The target was the ribonuclease P protein component from Betaproteobacteria.

Target sequence: MINSKNFSNSYAKEKRIIKKKDFSAILRLRPIHKTSHFYLYIRSNKFGKNRFGIIVSKRFAPRSVTRSTIKRIARELFRHSYFFPYIDCVVRLYKPINIKSDPAITTMLKHLLRSELRELLKINDLINKITVNFNYITKN

Starting minibinder sequence: QGYEYYGEIPEFKELMKAYEEKVGISYKKARRIARKLIRMARAGASDEELKAYAAEYRKGRTPEQIALLREAISLVAIVVLALEDDDDDD

Predicted starting complex, target first:
Amino acid sequence: MINSKNFSNSYAKEKRIIKKKDFSAILRLRPIHKTSHFYLYIRSNKFGKNRFGIIVSKRFAPRSVTRSTIKRIARELFRHSYFFPYIDCVVRLYKPINIKSDPAITTMLKHLLRSELRELLKINDLINKITVNFNYITKN
Amino acid sequence: QGYEYYGEIPEFKELMKAYEEKVGISYKKARRIARKLIRMARAGASDEELKAYAAEYRKGRTPEQIALLREAISLVAIVVLALEDDDDDD
Repeated sequence: MINSKNFSNSYAKEKRIIKKKDFSAILRLRPIHKTSHFYLYIRSNKFGKNRFGIIVSKRFAPRSVTRSTIKRIARELFRHSYFFPYIDCVVRLYKPINIKSDPAITTMLKHLLRSELRELLKINDLINKITVNFNYITKN
Repeated sequence: QGYEYYGEIPEFKELMKAYEEKVGISYKKARRIARKLIRMARAGASDEELKAYAAEYRKGRTPEQIALLREAISLVAIVVLALEDDDDDD
């Protein structure tokens, strides 16, 4: 099934929250869910598309390879998730995932990251599940 | 900072007022609907049960109104989830 017109425009270049003020606006809010290491924030936006942001600070992940791995896994999961229209979604690492003397990546760490990040994305699935049946028609 | 309740900011309140004017669902009613649907889904309600509940609120509304209703319920569900998630974690 083709939804490529809106998806390809959003997928390639407009899926990411880029502007600092947009991050600031969503981070002022209480998160809607948390796991052991991550917060999930969601709010409406007026940009006509769904956007994803990921915040991983040196304070909580001092190794640069660790940070890029977290961001890559999170963006991979977002790519395969379907958000209902017109929200901003931010995932934020809020406490230390490792320390500087740790290996930057381990099999256990990758498993932990996927497990927690999938759990966060189940909240989006819940919102979609409860609201999809209000759709009367698609405008095709 | 990081402590604002999305349901209390002026922009959200104005948006909910606009939905009420266009769809005929008050914010209070939308919260009740969202809470019920969340509870049903968490209790393992089937897609058919969720559809039946939603159908009662689709009655008598145009396709545009139903799309706005879905938007309103989606946004209100965000607010409901934010309140519930704060209760249990230390």

All structures and outcomes were computed predictions, and nothing was measured in the laboratory.

The first variant was Y3H+K51M. In the starting design, loop residue Y3 hydrogen-bonded backbone to backbone with target R28, and K51 in helix 3 lay against target N133. The variant was predicted to perform like the starting design, which remained the running best. H3 kept the backbone bond, which needs no particular side chain, while M51 only grazed target N133 and Y136.

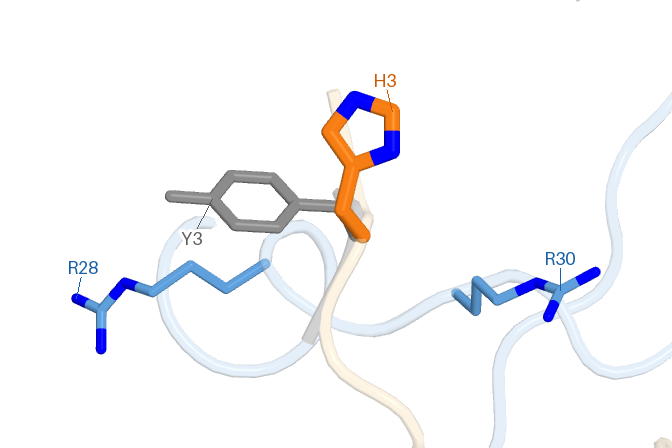
Y3H near target R28 and R30, with the old side chain in gray, the new one in orange and target residues in blue. Here and below, any dashes link polar atoms that lie close in one sampled model; the text goes by what most predictions agree on, which may be fewer bonds.

K51R+A54I+L81R altered K51 and A54 in helix 3, which between them touched target N133 and F134, and L81 in helix 4, which touched target I127. Predicted recognition of the target about equalled that of the running best, and the substitutions were dropped. R51 hydrogen-bonded to target N133 and R81 shifted to target I123, but binder R58 and I66 left target F134. Gains and losses may have cancelled.

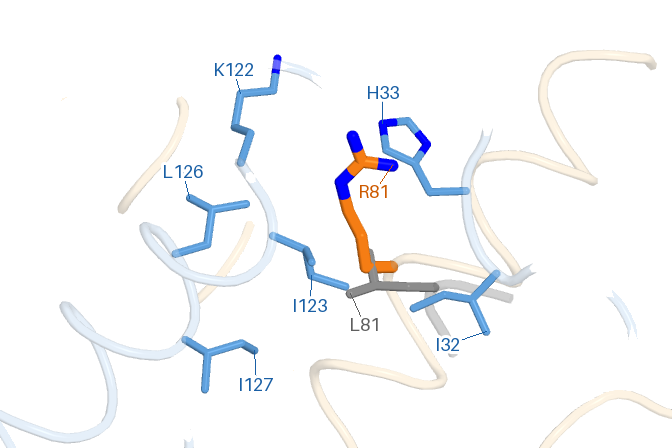
L81R among target I32, I123, L126 and I127.

Before Y6F+R70Y+L75S, loop residue Y6 hydrogen-bonded to target S44, which L75 in helix 4 also touched, and R70 hydrogen-bonded to target N135 and the T131 backbone. Predicted affinity fell. The variant could not be placed reliably on the target, so its contacts were unknown, although losing the Y6 hydroxyl and R70 guanidinium plausibly cost hydrogen bonds.

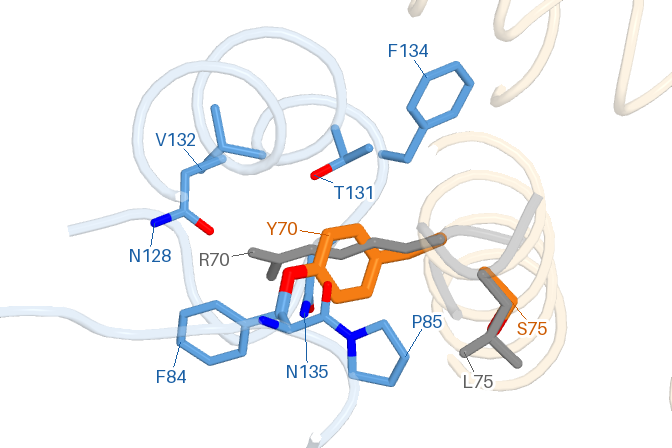
R70Y and L75S with target F84, P85, T131 and N135.

I9L+A54I+D87N combined the substitution facing target N133 and F134 with changes at loop residue I9 and helix 4 residue D87, neither of which had a steady partner. Tighter binding was computed, and this variant became the running best. L9 reached target L29, I54 kept the alanine's partners, and binder R58 gained a hydrogen bond to the target F134 backbone. N87 stayed free, so added hydrophobic bulk at the other positions seemed the likelier cause.

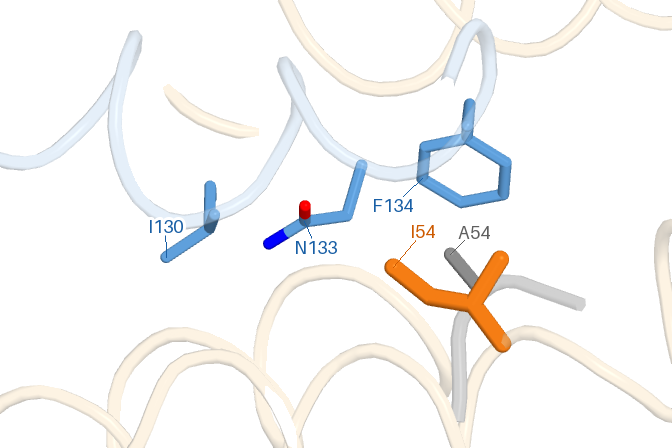
A54I beside target I130, N133 and F134.

Y6W+R58L+I78Q came next. Y6 had hydrogen-bonded to target S44, R58 in helix 3 had bonded to the target backbone at F134 and Y136, and I78 in helix 4 had rested on target I42. The substitutions were predicted to reduce binding. W6 and L58 still touched the target but lacked those hydrogen bonds, and polar Q78 moved to hydrophobic target I127. Any of these changes could have contributed.

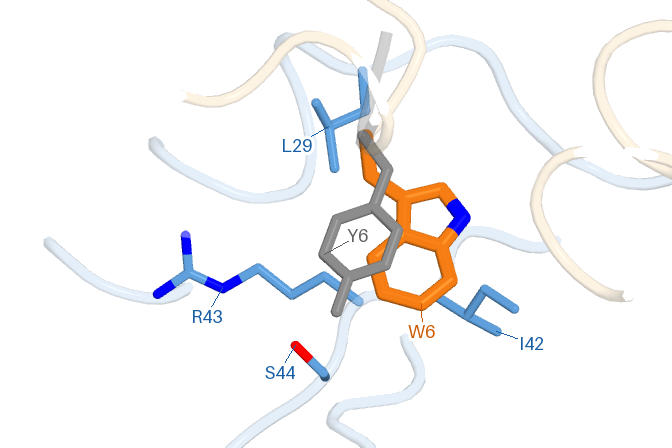
Y6W with target L29, I42, R43 and S44.

L9V+R70I+E71P replaced L9, which touched target L29, and R70 and E71, which both touched target F84. R70 also engaged target T131 and F134. The modelled grip loosened greatly, and no dependable pose emerged. Proline may have disrupted helix 4, and isoleucine could not supply the arginine's side-chain hydrogen bond.

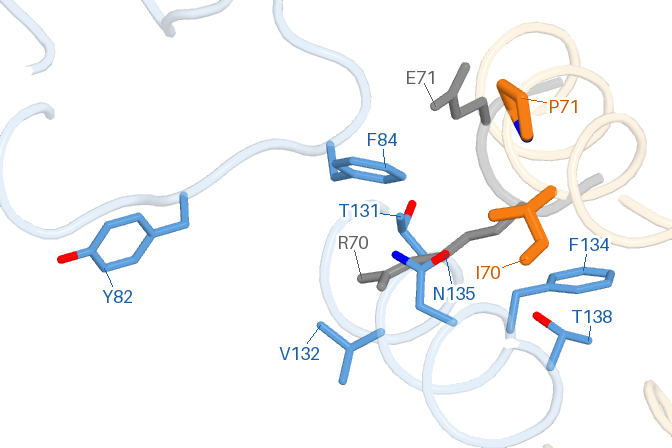
R70I and E71P near target F84, T131 and F134.

L37E+R70F+S74M changed R70 along with L37, which lay against target I130 and F134 from helix 2, and S74, which skimmed target F84, P85, I127 and T131 from helix 4. This binder was predicted to underperform the running best by a wide margin. M74 made fuller contact, but F70 lacked the bond to target T131, and binder E37 and I54 both lost target F134. A carboxylate probably suited that hydrophobic surface poorly.

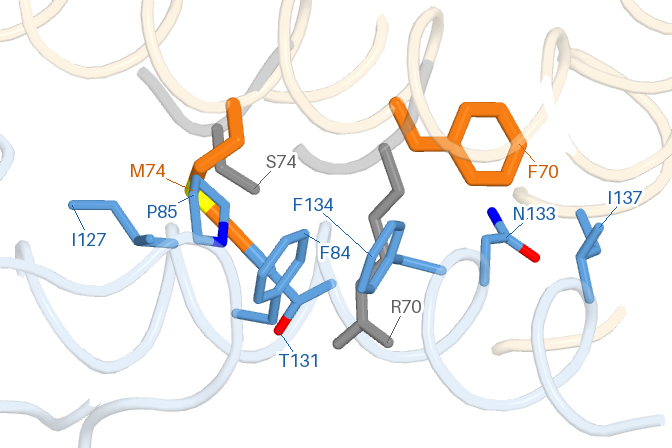
R70F and S74M with target P85, I127, T131, F134 and I137.

Y6S+I78F+L81Y shortened the loop tyrosine at target R43 and S44, and put aromatic rings where I78 had met target I42 and L81 had met target I123 and I127. Predicted recognition was far poorer than in the running best. With no trustworthy pose, crowding along helix 4 and loss of the tyrosine's packing remained conjectures.

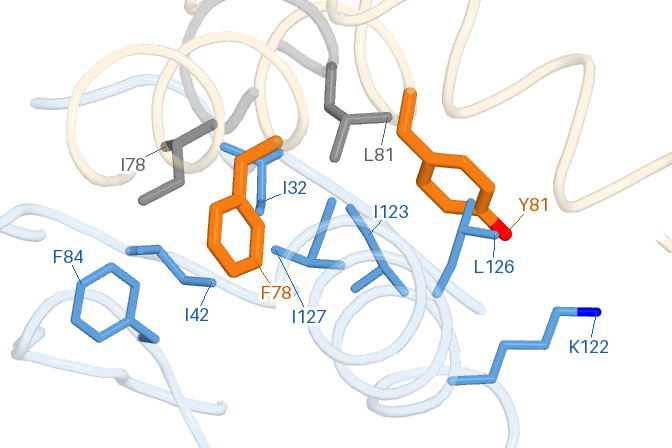
I78F and L81Y among target I32, I42, I123 and I127.

L50K+S74N+D86G involved L50 in helix 3, which leaned on target K129, the lightly engaged S74, and D86 in helix 4, which formed a salt bridge with target R30. Predicted affinity dropped sharply, and the binder's placement was uncertain. Glycine could not keep the salt bridge, and K50 may have been repelled by target K129.

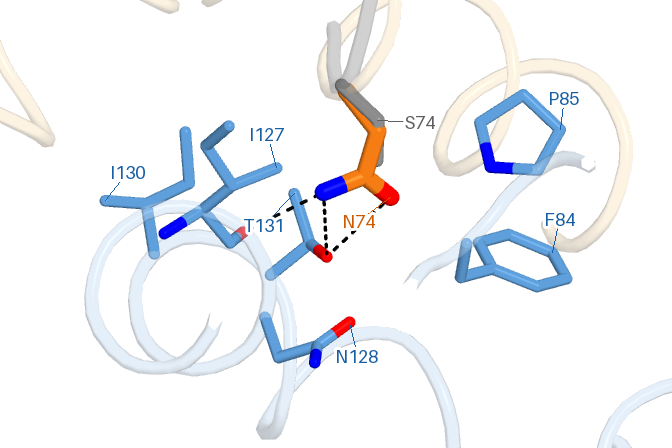
S74N near target F84, P85, I127 and T131.

Before Y3D+L9F+D86N, Y3 lay along target R28 to P31, L9 touched target L29, and D86 paired with target R30. Weaker binding was computed. D3 and F9 had no steady partners, N86 only brushed target I32, and binder E4 lost its backbone bonds to target R28 and R30. The binder's N-terminal loop appeared to have lost much of its anchoring.

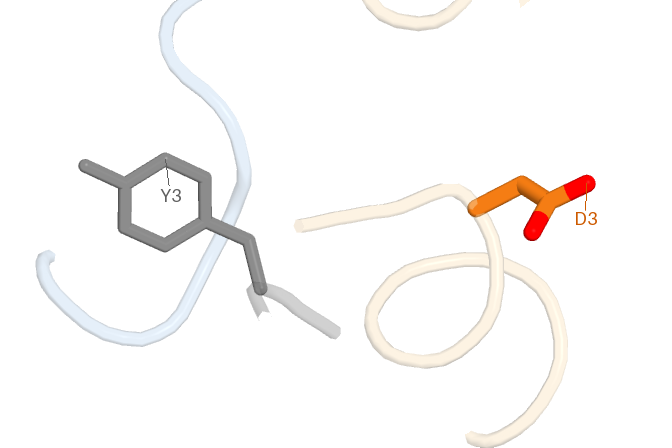
Y3D, with the old binder laid onto the new pose and no target residue close enough to draw.

A34I+A41Y+R58S enlarged two helix 2 alanines, A34 at the edge of target I130 and A41 against target K129, and removed the arginine bonded to the target backbone at F134 and Y136. The combination was predicted to reduce binding greatly. Y41 added contact with target L126, but S58 only grazed target F134 and I137, and binder L37 lost target F134. Serine was probably too short to replace the arginine.

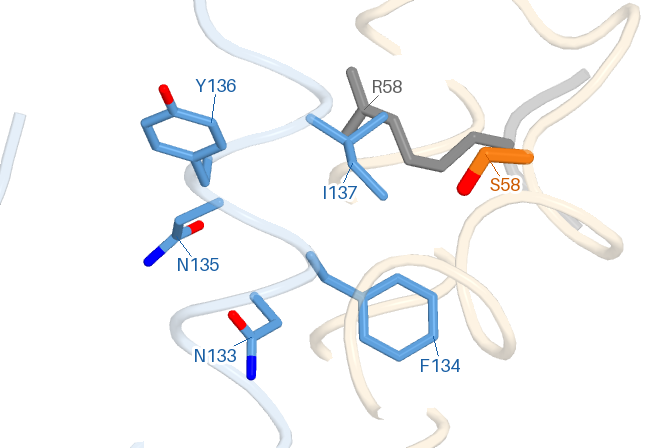
R58S beside target N133 to I137.

E4Q+S74F+D86Y changed the lightly engaged S74, the loop residue bonded through its backbone to target R28 and R30, and the aspartate paired with target R30. The modelled grip neither tightened nor loosened appreciably. F74 settled against target F84, P85, I127 and T131, perhaps offsetting the loss of the salt bridge and of the backbone bond to target R28. The running best was retained.

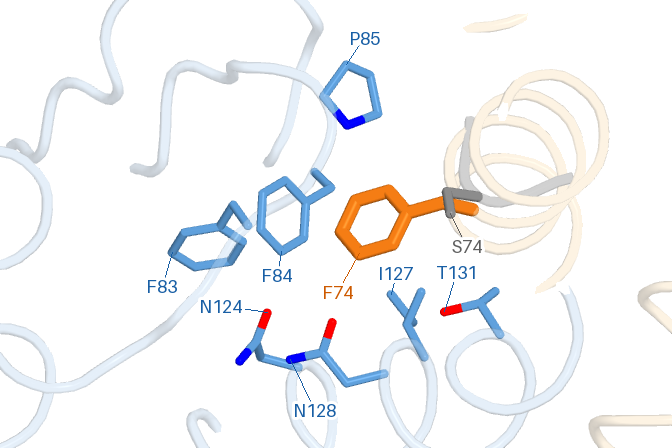
S74F with target F84, P85, I127 and T131.

In K51R+A77L, the original lysine had touched target N133, and the helix 4 alanine had scarcely reached target I127 and I130. The binder bearing both was predicted to outperform the running best and replaced it. R51 hydrogen-bonded to target N133 and extended to target Y136 and I137, L77 met target I130, and binder D47 and L50 also engaged target N133. K51R had brought no gain in an earlier combination, so it could not be credited alone.

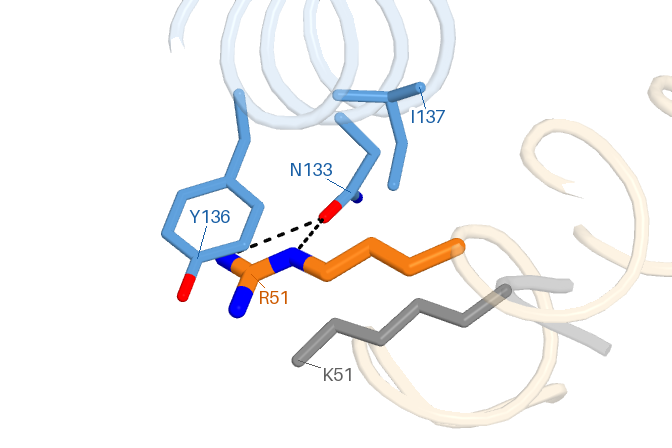
K51R beside target N133, Y136 and I137.

I54A+L77A restored alanines where I54 had covered target N133, F134 and I137 and L77 had met target I130. Predicted recognition was far poorer than in the running best. A54 kept only target F134, A77 made marginal contact, and binder D47 lost target N133. This suggested that hydrophobic bulk mattered at one or both positions.

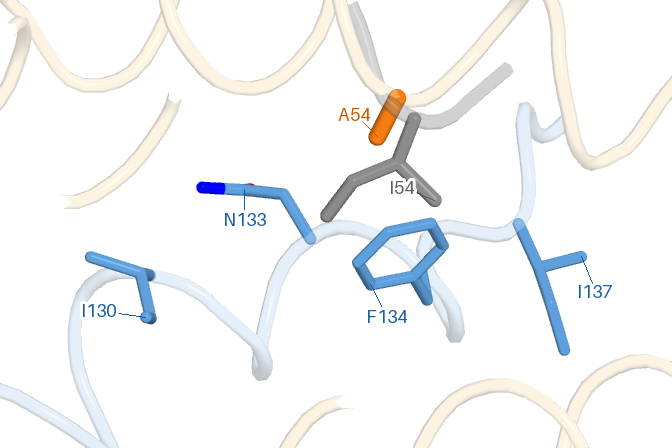
I54A with target I130, N133, F134 and I137.

Before E8D+I38L+S74F, loop residue E8 had no steady partner, I38 in helix 2 touched target L126, and S74 hydrogen-bonded to the target F84 backbone. Predicted affinity stayed about level, and the variant was not kept. D8 remained free, L38 retained target L126, and F74 lay against target P85, I87 and I127, possibly an even trade of a hydrogen bond for packing.

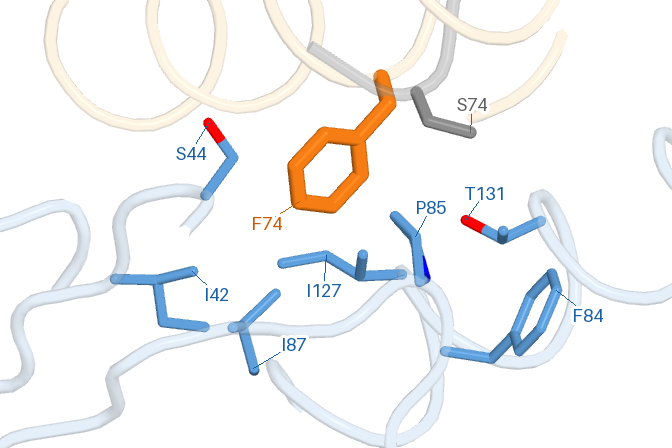
S74F among target F84, P85, I87 and I127.

I54V+S74A trimmed the isoleucine on target N133, F134 and I137 and removed the hydroxyl bonded to target F84. The computed result was weaker binding. V54 reached only target F134, as alanine had, and A74 touched target F84 without bonding. This again suggested a need for size at position 54, although the lost hydroxyl may have contributed.

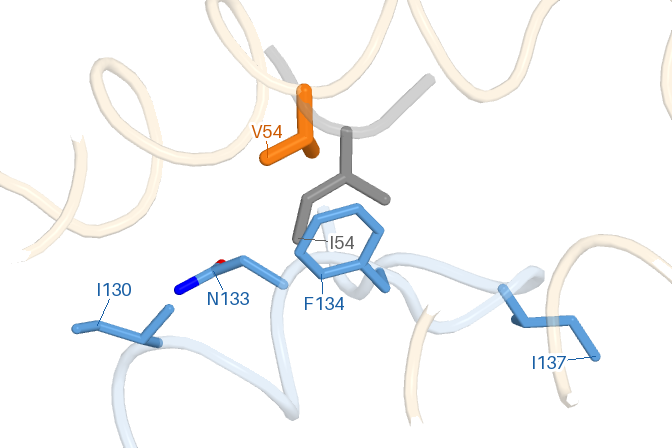
I54V near target I130, N133, F134 and I137.

Y5K+A67Q+L69V altered loop residue Y5, which rested on target R30, and two helix 4 residues, A67 at the fringe of target T138 and L69 against target F134. The substitutions were predicted to reduce binding. V69 kept its partner and Q67 remained peripheral, while K5 left target R30 and only brushed target L29. Exchanging an aromatic ring for a positive charge beside an arginine was a plausible cause.

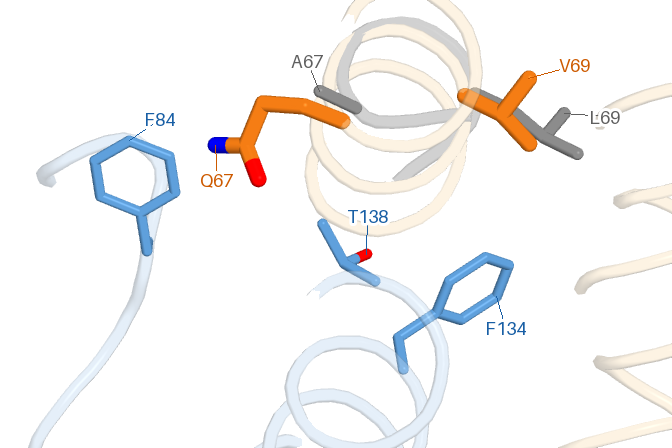
A67Q and L69V with target F84, F134 and T138.

S74F+I78L+L83A lay wholly in helix 4, where S74 had bonded to the target F84 backbone, I78 had touched target I42, and L83 had no steady partner. The modelled grip tightened, and the variant became the running best. F74 contacted target S44, P85, I87 and I127, L78 spanned target I32 and I42, and A83 stayed free. Since earlier variants containing S74F had been neutral, the gain may have depended on I78L, L83A or the combination.

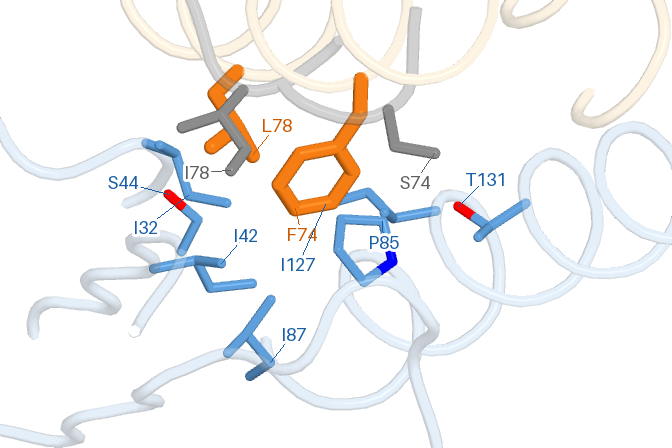
S74F and I78L among target I32, I42, S44, P85, I87 and I127.

This variant was the best overall. It carried I9L+K51R+A54I+S74F+A77L+I78L+L83A+D87N and was predicted to bind far better than the starting design, with a confidently modelled interface.

Final sequence: QGYEYYGELPEFKELMKAYEEKVGISYKKARRIARKLIRMARAGASDEELRAYIAEYRKGRTPEQIALLREAIFLVLLVVLAAEDDNDDD

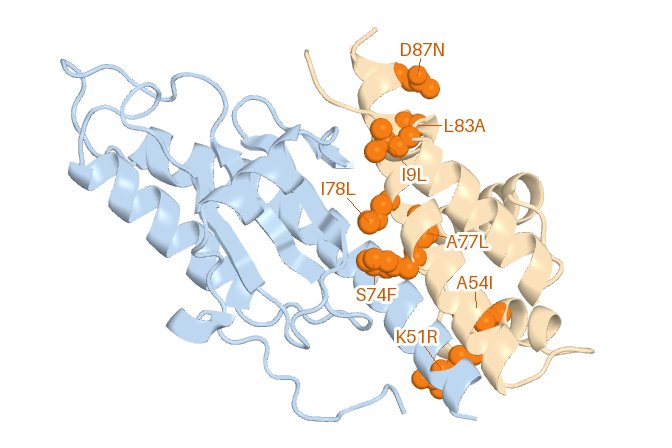
The whole final complex, with the target in pale blue, the binder in pale orange and side chains that differ from the start as orange spheres.

Taken together, the predictions favored hydrophobic coverage of the target's helical face at L126, I127, I130, F134 and I137, supplied by binder L37, I38, I54, L69, I73, L77 and L81. Beside it, they favored binder F74 near target P85 and I87 in combination with an aliphatic residue at position 78 over target I32 and I42. The preferred polar groups were arginines at binder positions 51, 58 and 70, hydrogen-bonding to the target's C-terminal region, and an aspartate at 86 opposite target R30. In the binder loop, tyrosines at 3, 5 and 6 flanked the backbone pairing of E4 with target R28 and R30.

Because substitutions came in groups, individual liabilities remained inferences. The predictions argued against shrinking binder I54 or L77, replacing R58, R70 or Y6, introducing charge at positions 3, 5, 37 or 50, placing aromatics at both 78 and 81, and putting proline or glycine into helix 4.